Q: What surface of the target does this nanobody cover?

A: It covers a patch of helices and loops on PTS sugar transporter subunit IIA from Verrucomicrobiota, where hydrophobic side chains mix with arginines. All structures and binding effects described here are computed, not measured.

Q: The target sequence is: MVESNRSLQLHLLLSRSTIVLSLQARTRDEVLRELAARVPGLEGRPERLEELVEALRDREELHSTGIGEGVALPHARQPLPHLSDRPVLVFGRHPGGVAFRAVDGRPVRLFFLMLAPDLTVHLAMLARISRLLRQVALREALMTAATPEAVIELLREAEARLDQGR

The starting nanobody is: QVQLVESGGGLVQAGGSLRLSCAASGYTISNYNMGWFRQAPGKEREGVAAMMARGGYTLYADSVKGRFTISRDKGKNTVYLQMDSLKPEDTATYYCAAAPPNAIPGEFDHWGQGTQVTVSS

The predicted pose of the binder on its target:
Amino acid sequence: MVESNRSLQLHLLLSRSTIVLSLQARTRDEVLRELAARVPGLEGRPERLEELVEALRDREELHSTGIGEGVALPHARQPLPHLSDRPVLVFGRHPGGVAFRAVDGRPVRLFFLMLAPDLTVHLAMLARISRLLRQVALREALMTAATPEAVIELLREAEARLDQGR
Amino acid sequence: QVQLVESGGGLVQAGGSLRLSCAASGYTISNYNMGWFRQAPGKEREGVAAMMARGGYTLYADSVKGRFTISRDKGKNTVYLQMDSLKPEDTATYYCAAAPPNAIPGEFDHWGQGTQVTVSS
């Protein structure tokens, strides 16, 4: 029960379609929309996409999900099982950075949007990605990764080391 | 040293109510993330309710939403789980958990010993 979330492997949630190496958005709300558009199963469902965007915006208005050091973790206040019955992770990178009201006041360049089907997974995803992204080496490598496959491999390696060090 | 002690568990008939308490010592809970988790025999521990200090909001598992309420009494340094309309499937050991506000979101560092809740049909 206090064991690592080995069954939850974040790198397995990423694919070419959920990785954006060069975000075009220039504002917080544009970033949220650009990321949300990559969530599987929302194609051709504009009302579902709008629902997700509003949930993400509502959560950001409470207190920014920018955790410092150029990282933000957009997510809803609660799980949204009607939008996805499985965990979703979307990675976005903005080389120039976006003002996101992060806790340290710095622009955000690395975004991990998370969507969970239940409370247990919601909390576990937040914990796991936050722990991984405290590592300077991982953040720096993500900034220079040239392909979606490189991003996936970087996360895989970081997760493998986390699980072995448990 | 931080300690969490649950109380208020017991045997109750379906449809009944119980109120669990989690008394904290060694820190002030007003700025901590607090959570209730449960584990039935042969099952994995699952989240029941959480109160997130940053942003000031609560979360509930779908299976208990509308029936359970998490709250805190800052003066008594205590977190509660009010459980109404109890069902046999709510039978489990219930654990209180805590994390400081600057901890990783969703990660809980401190756990109580647990209190048994049994709901008879």

Numbering runs sequentially along each chain, with no antibody scheme. What do the binder's first edits, A103→H, I104→V, P105→A and G106→I in CDR3, do?

A: Initially, I104 rests on target A127, S130, R131 and R134, and P105 shares a backbone hydrogen bond with A127. A103 and G106 only graze the target. Predicted affinity rises, making this the parent, the best design so far and the base for further edits.

H103 now meets target H63 and makes a backbone hydrogen bond to R59, while V104 moves onto T65, I67 and L73. A105 skims the target, and I106 lies against its L123. The reseated loop probably fits better, though no single edit can take the credit.

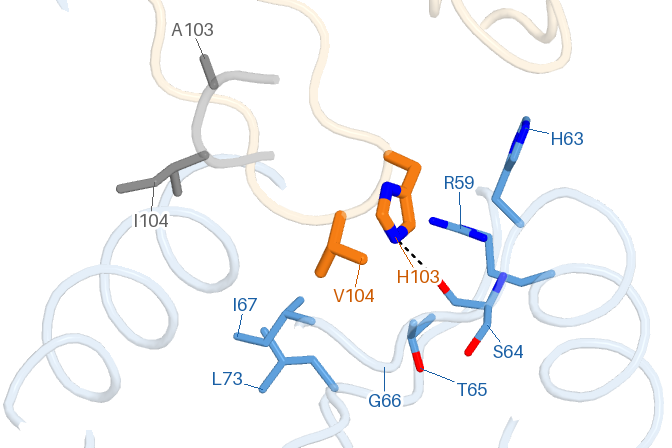
I104→V and A103→H, with the old binder overlaid on the new pose, old side chains gray, new ones orange and target residues, including R59, H63, I67 and L73, blue. Here and below, any dashes link polar atoms that lie close in one sampled model; the discussion ignores those that don't recur across predictions.

Q: What about E107→D in CDR3?

A: E107 leans on target R131 and forms a salt bridge with R134. Predicted affinity holds steady, and the parent stays. The shorter D107 pairs with R131, apparently trading one salt bridge for another.

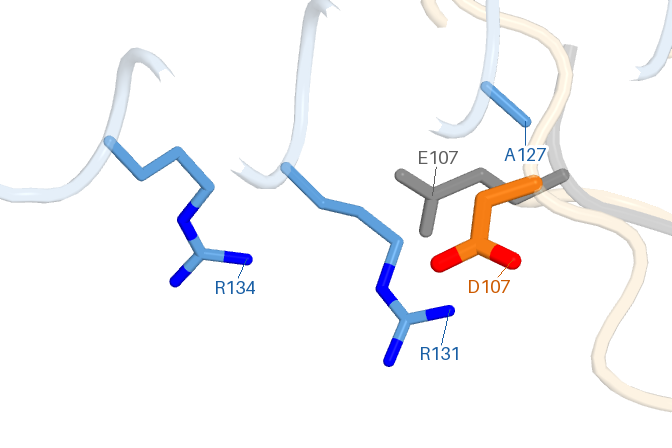
E107→D beside target A127, R131 and R134.

Q: And E107→D together with I106→V?

A: I106 touches target L123, and E107 the same two arginines. The pair is expected to help and is carried forward. V106 keeps L123, while D107 bridges to R131 and touches A127. Since D107 alone is neutral, valine seems to matter, alone or in combination, but its contacts don't show why.

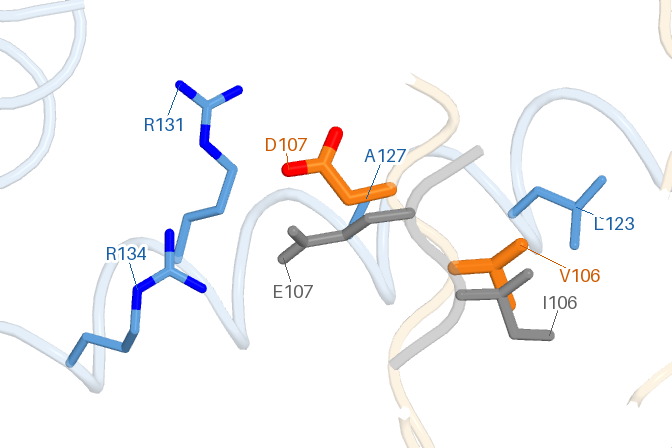
E107→D and I106→V with target L123, A127, R131 and R134.

Q: How do L59→I in CDR2 and V104→S fare?

A: Binder L59 lies on target Q78 and L119, and V104 on T65, I67 and L73. Predicted affinity falls, so both edits are dropped. I59 keeps its partners, but S104 has no lasting contact, suggesting that a small polar group serves this hydrophobic patch poorly.

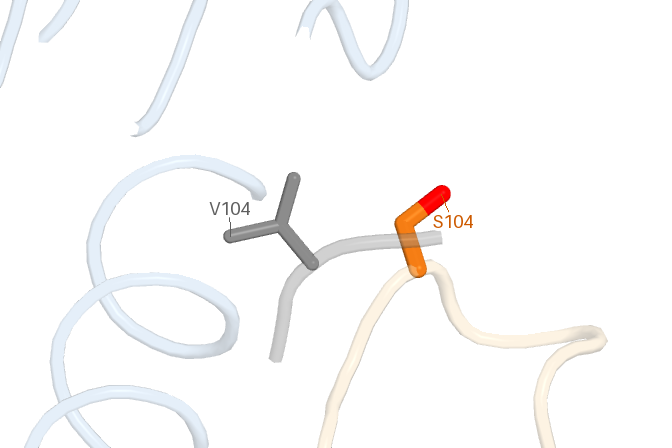
V104→S, with the old binder overlaid on the new pose.

Q: What does R54→Y do in CDR2?

A: R54 rests against target H63. Little changes in predicted affinity, and the parent stands. Tyrosine touches H63 too, so the charge appears dispensable.

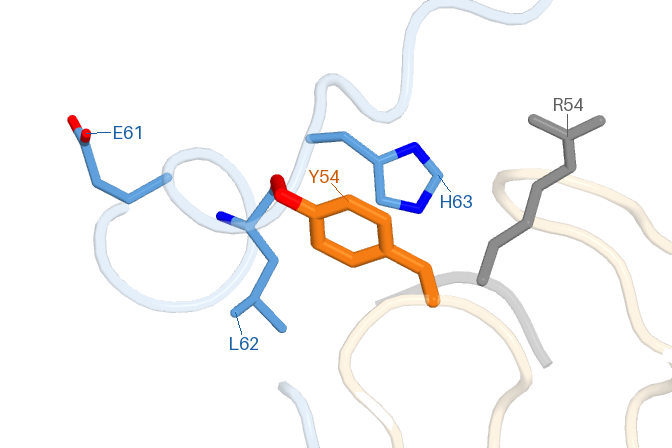
R54→Y near target E61, L62 and H63.

Q: The next round combines R54→Q, L59→W, H103→F and F108→L. What happens?

A: R54 touches target H63, L59 touches Q78 and L119, and F108 touches L123. H103 hydrogen-bonds with target R59, H63 and S64, and lies against the target's I67 and V103. Predicted affinity falls sharply, and the set is discarded. No reliable pose emerges, so lost histidine bonds or crowding by tryptophan are only guesses.

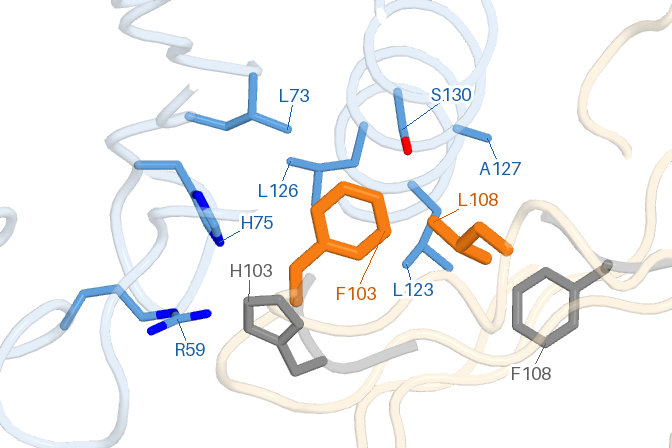
H103→F and F108→L with target residues including R59, H75 and L123.

Q: And N31→S in CDR1?

A: N31 has no persistent target partner. Predicted affinity is about level, leaving the parent in place. Serine finds no partner either, which probably explains it.

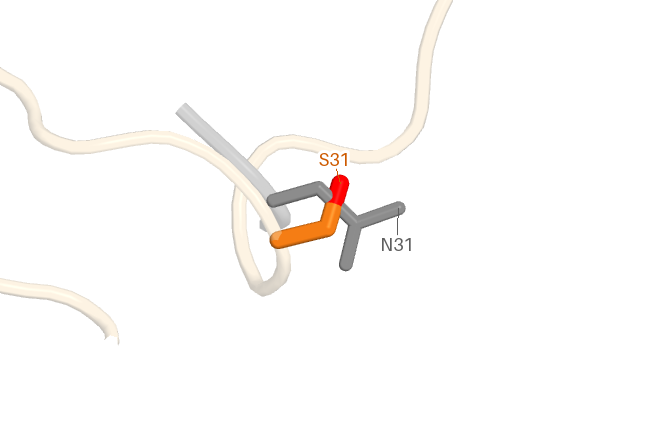
N31→S on the binder.

Q: What comes of G55→S, T58→I and L59→M in CDR2, plus V104→I?

A: G55 brushes target L62 and H63, and T58 brushes Q78. L59 covers Q78 and L119, and V104 covers T65, I67 and L73. The combination is expected to hurt and is not kept.

S55 gains target L62, I58 has no stable contact, M59 trades Q78 for R77, and I104 loses T65. Binder A50 and Y57 also gain target L123 and R59, respectively. These mixed changes offer no clear explanation.

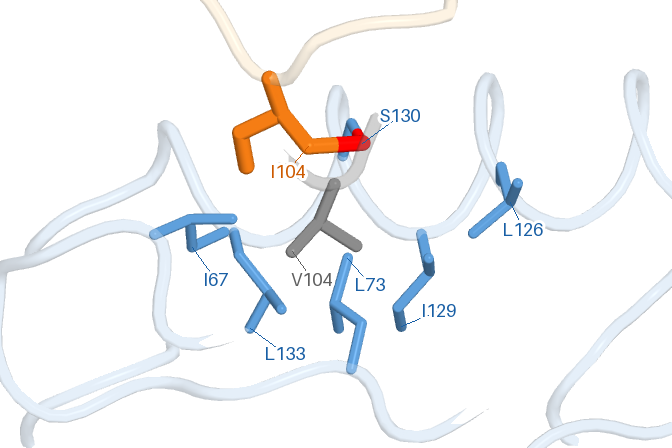
V104→I near target I67, L73 and L126, with the old binder overlaid on the new pose.

Q: What about G55→L alone?

A: Glycine offers only that glancing contact with target L62 and H63. Predicted affinity rises, and L55 joins the parent. Leucine settles against L62, plausibly burying hydrophobic surface that glycine leaves open. Elsewhere, binder A50 gains target L123, and binder H103 leaves target V103.

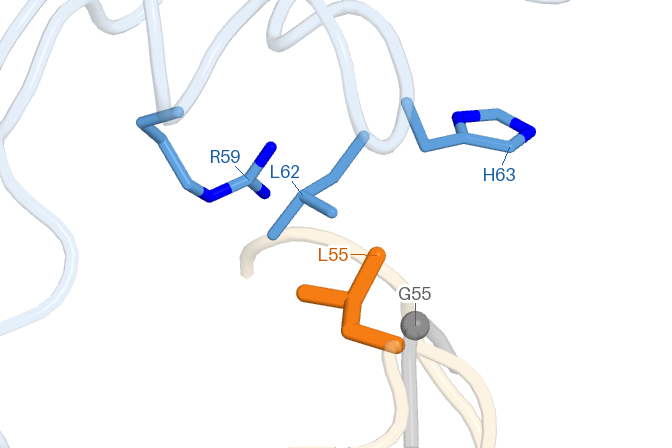
G55→L beside target R59, L62 and H63.

Q: How about V106→F with D107→E?

A: V106 sits on target L123 and L126, and D107 pairs with R131. Together the edits are expected to help, and both are kept. F106 lies on L123, while E107 touches A127 and bridges to R134. Binder A105 gains target L126 as binder F108 leaves L123. The loop may sit better along this helix, but neither edit is isolated.

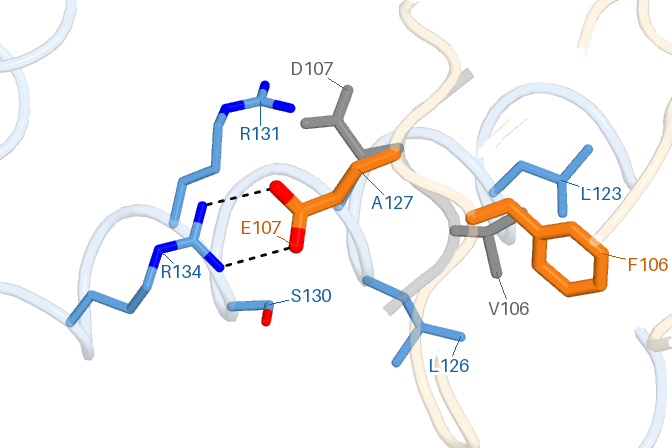
D107→E and V106→F with target L123, A127, R131 and R134.

Q: What follows from L55→M, Y57→H, L59→I and F106→Y?

A: In CDR2, L55 covers target L62 and H63, Y57 covers L62 and R77, and L59 covers Q78 and L119. F106 rests on L123. There is a large fall in predicted affinity, so the parent stays.

The pose shifts and M55 loses steady contact. H57 keeps L62 and hydrogen-bonds to R77, while I59 and Y106 retain their partners. Thinner cover around target L62 may contribute.

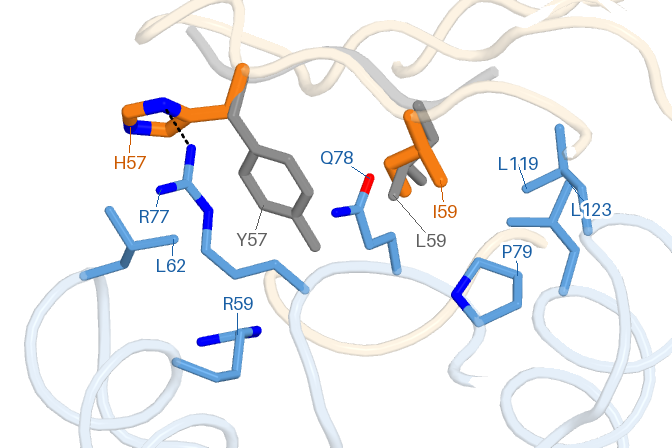
L59→I and Y57→H with target L62, R77, Q78 and L119.

Q: And Y57→K with A105→F?

A: Y57 lies across target L62 and R77, and A105 against L126. These edits are expected to hurt badly and are dropped. The binder cannot be placed with confidence. Lysine might repel R77, or phenylalanine might lack room.

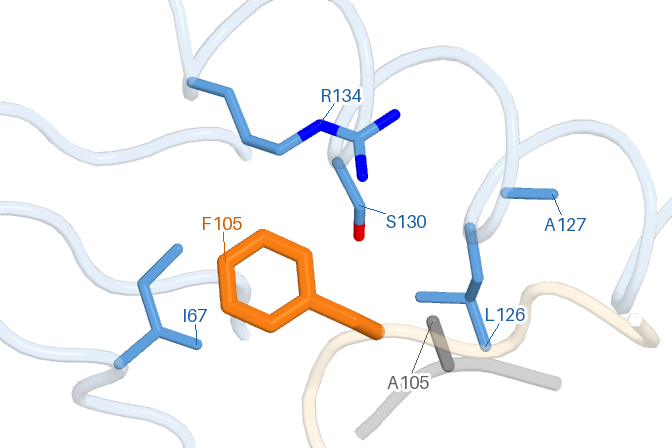
A105→F near target I67, L126 and S130.

Q: What if Y57→E comes with A50→Y in CDR2?

A: A50 touches target L123, and Y57 again L62 and R77. Predicted affinity falls steeply, and neither edit survives. There is no dependable pose to interpret, though losing the ring at 57 or adding bulk at 50 could be responsible.

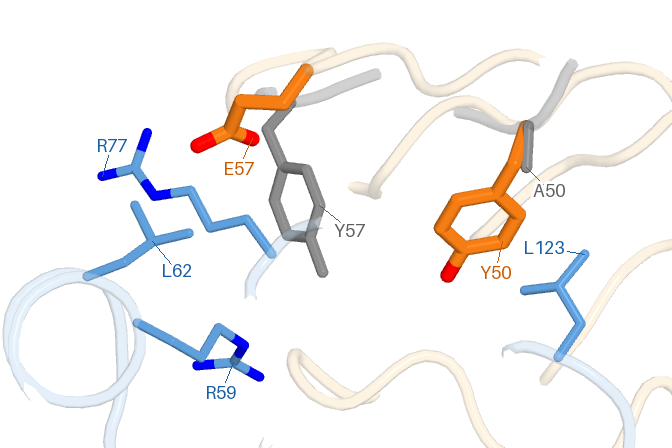
Y57→E and A50→Y with target R59, L62, R77 and L123.

Q: How does the round with A50→V, L55→I, V104→M and F106→V go?

A: A50 and F106 share target L123, L55 meets L62 and H63, and V104 meets T65, I67 and L73. The set is expected to hurt greatly, and the parent is retained.

V50 keeps L123, I55 loses L62, M104 adds H75, and V106 adds L126 and A127. Binder H103 gains target I67 and V103 but loses its backbone bond to R59, and binder A105 leaves L126. The added contacts may come at the cost of the loop's seating.

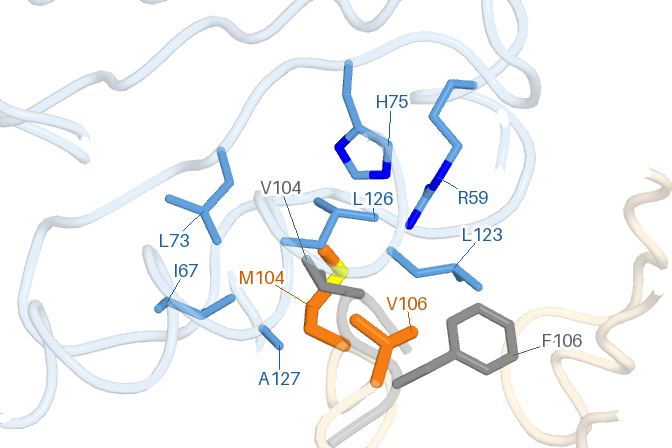
V104→M and F106→V with target I67, L73, H75 and L123.

Q: What about Y57→I and H103→Q?

A: Y57 contacts target L62 and R77. H103 bonds through backbone to target R59, and both touches and hydrogen-bonds H63. Predicted affinity falls, so the pair is set aside.

I57 keeps only L62, and Q103 lacks the H63 hydrogen bond. Binder L55 also leaves L62. Those losses seem to outweigh a new hydrogen bond from binder E107 to target S130.

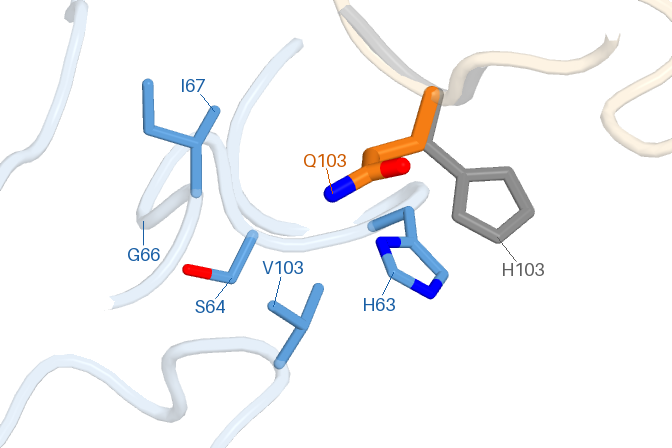
H103→Q near target H63, S64, I67 and V103.

Q: And H103→Q with A105→N?

A: H103 starts with the same bonds, and A105 touches target L126. This is expected to hurt, and the parent is unchanged. N105 keeps L126 and adds a hydrogen bond to S130. Q103 keeps its R59 bond but again lacks the one to H63, a plausible cost, although that edit never appears alone.

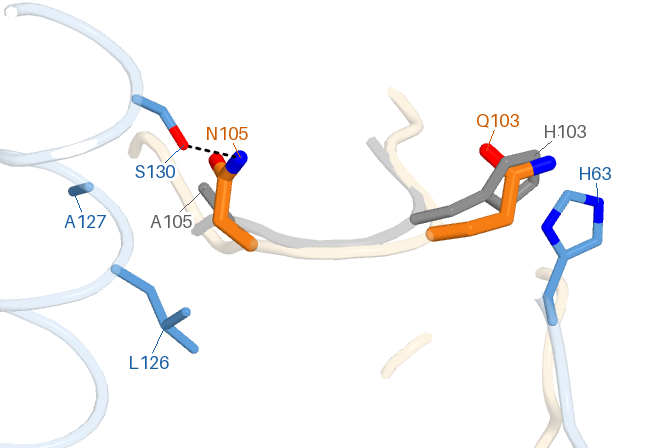
H103→Q and A105→N with target H63, L126, A127 and S130.

Q: What do L55→Y and V104→E do?

A: L55 rests on target L62 and H63, and V104 on T65, I67 and L73. Predicted affinity falls a long way, and both edits are rejected. Y55 keeps only H63, and E104 only I67. Binder H103 loses its R59 bond and its packing against H63, and A105 loses L126, though F106 gains L126 and A127. A charge on the hydrophobic patch may unseat the loop.

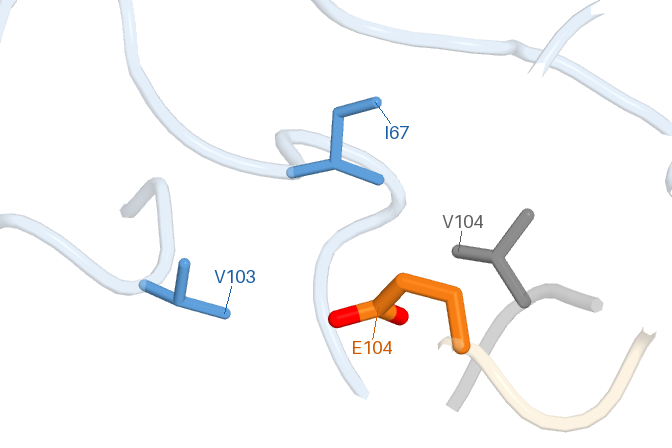
V104→E near target I67 and V103, with the old binder overlaid on the new pose.

Q: Which design is best overall?

A: The parent from the tenth round, carrying G55→L, A103→H, I104→V, P105→A and G106→F. Its predicted affinity is far above the starting design's, and its interface is modelled with confidence.

Its sequence is: QVQLVESGGGLVQAGGSLRLSCAASGYTISNYNMGWFRQAPGKEREGVAAMMARLGYTLYADSVKGRFTISRDKGKNTVYLQMDSLKPEDTATYYCAAAPPNHVAFEFDHWGQGTQVTVSS

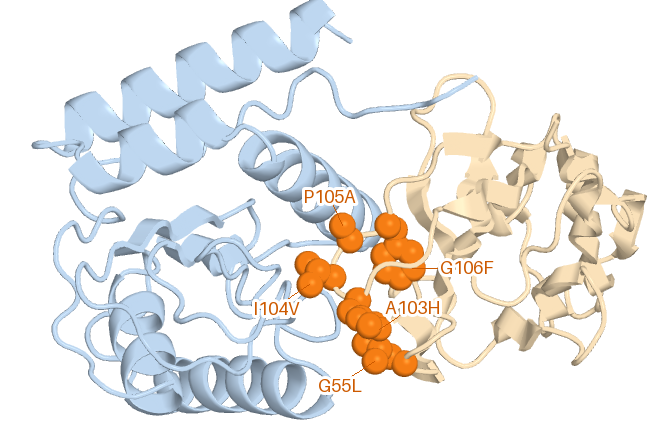
The whole final complex, with the target pale blue, the binder pale orange and side chains that differ from the start as orange spheres.

Q: So what does this target want from a binder?

A: In CDR3, the predictions favor histidine at 103 for bonds to target R59 and H63, and a compact hydrophobic valine at 104 for T65, I67 and L73. They favor a small A105 against L126, a hydrophobic residue such as F106 on L123, and an acid at 107 for R131 or R134.

In CDR2, they favor L55 and aromatic Y57 around target L62, L59 on Q78 and L119, and a small A50 beside L123. Framework F37, G47 and W111 add contacts with target L123, T120 and M1, respectively. Binder positions 31 and 54 each tolerate the lone edit tried.

The predictions disfavor designs with polar residues at 104, bulk at 50 or 105, or replacements for Y57 or H103. Those warnings come from combined edits, so each is less certain than the predicted gain from leucine at 55.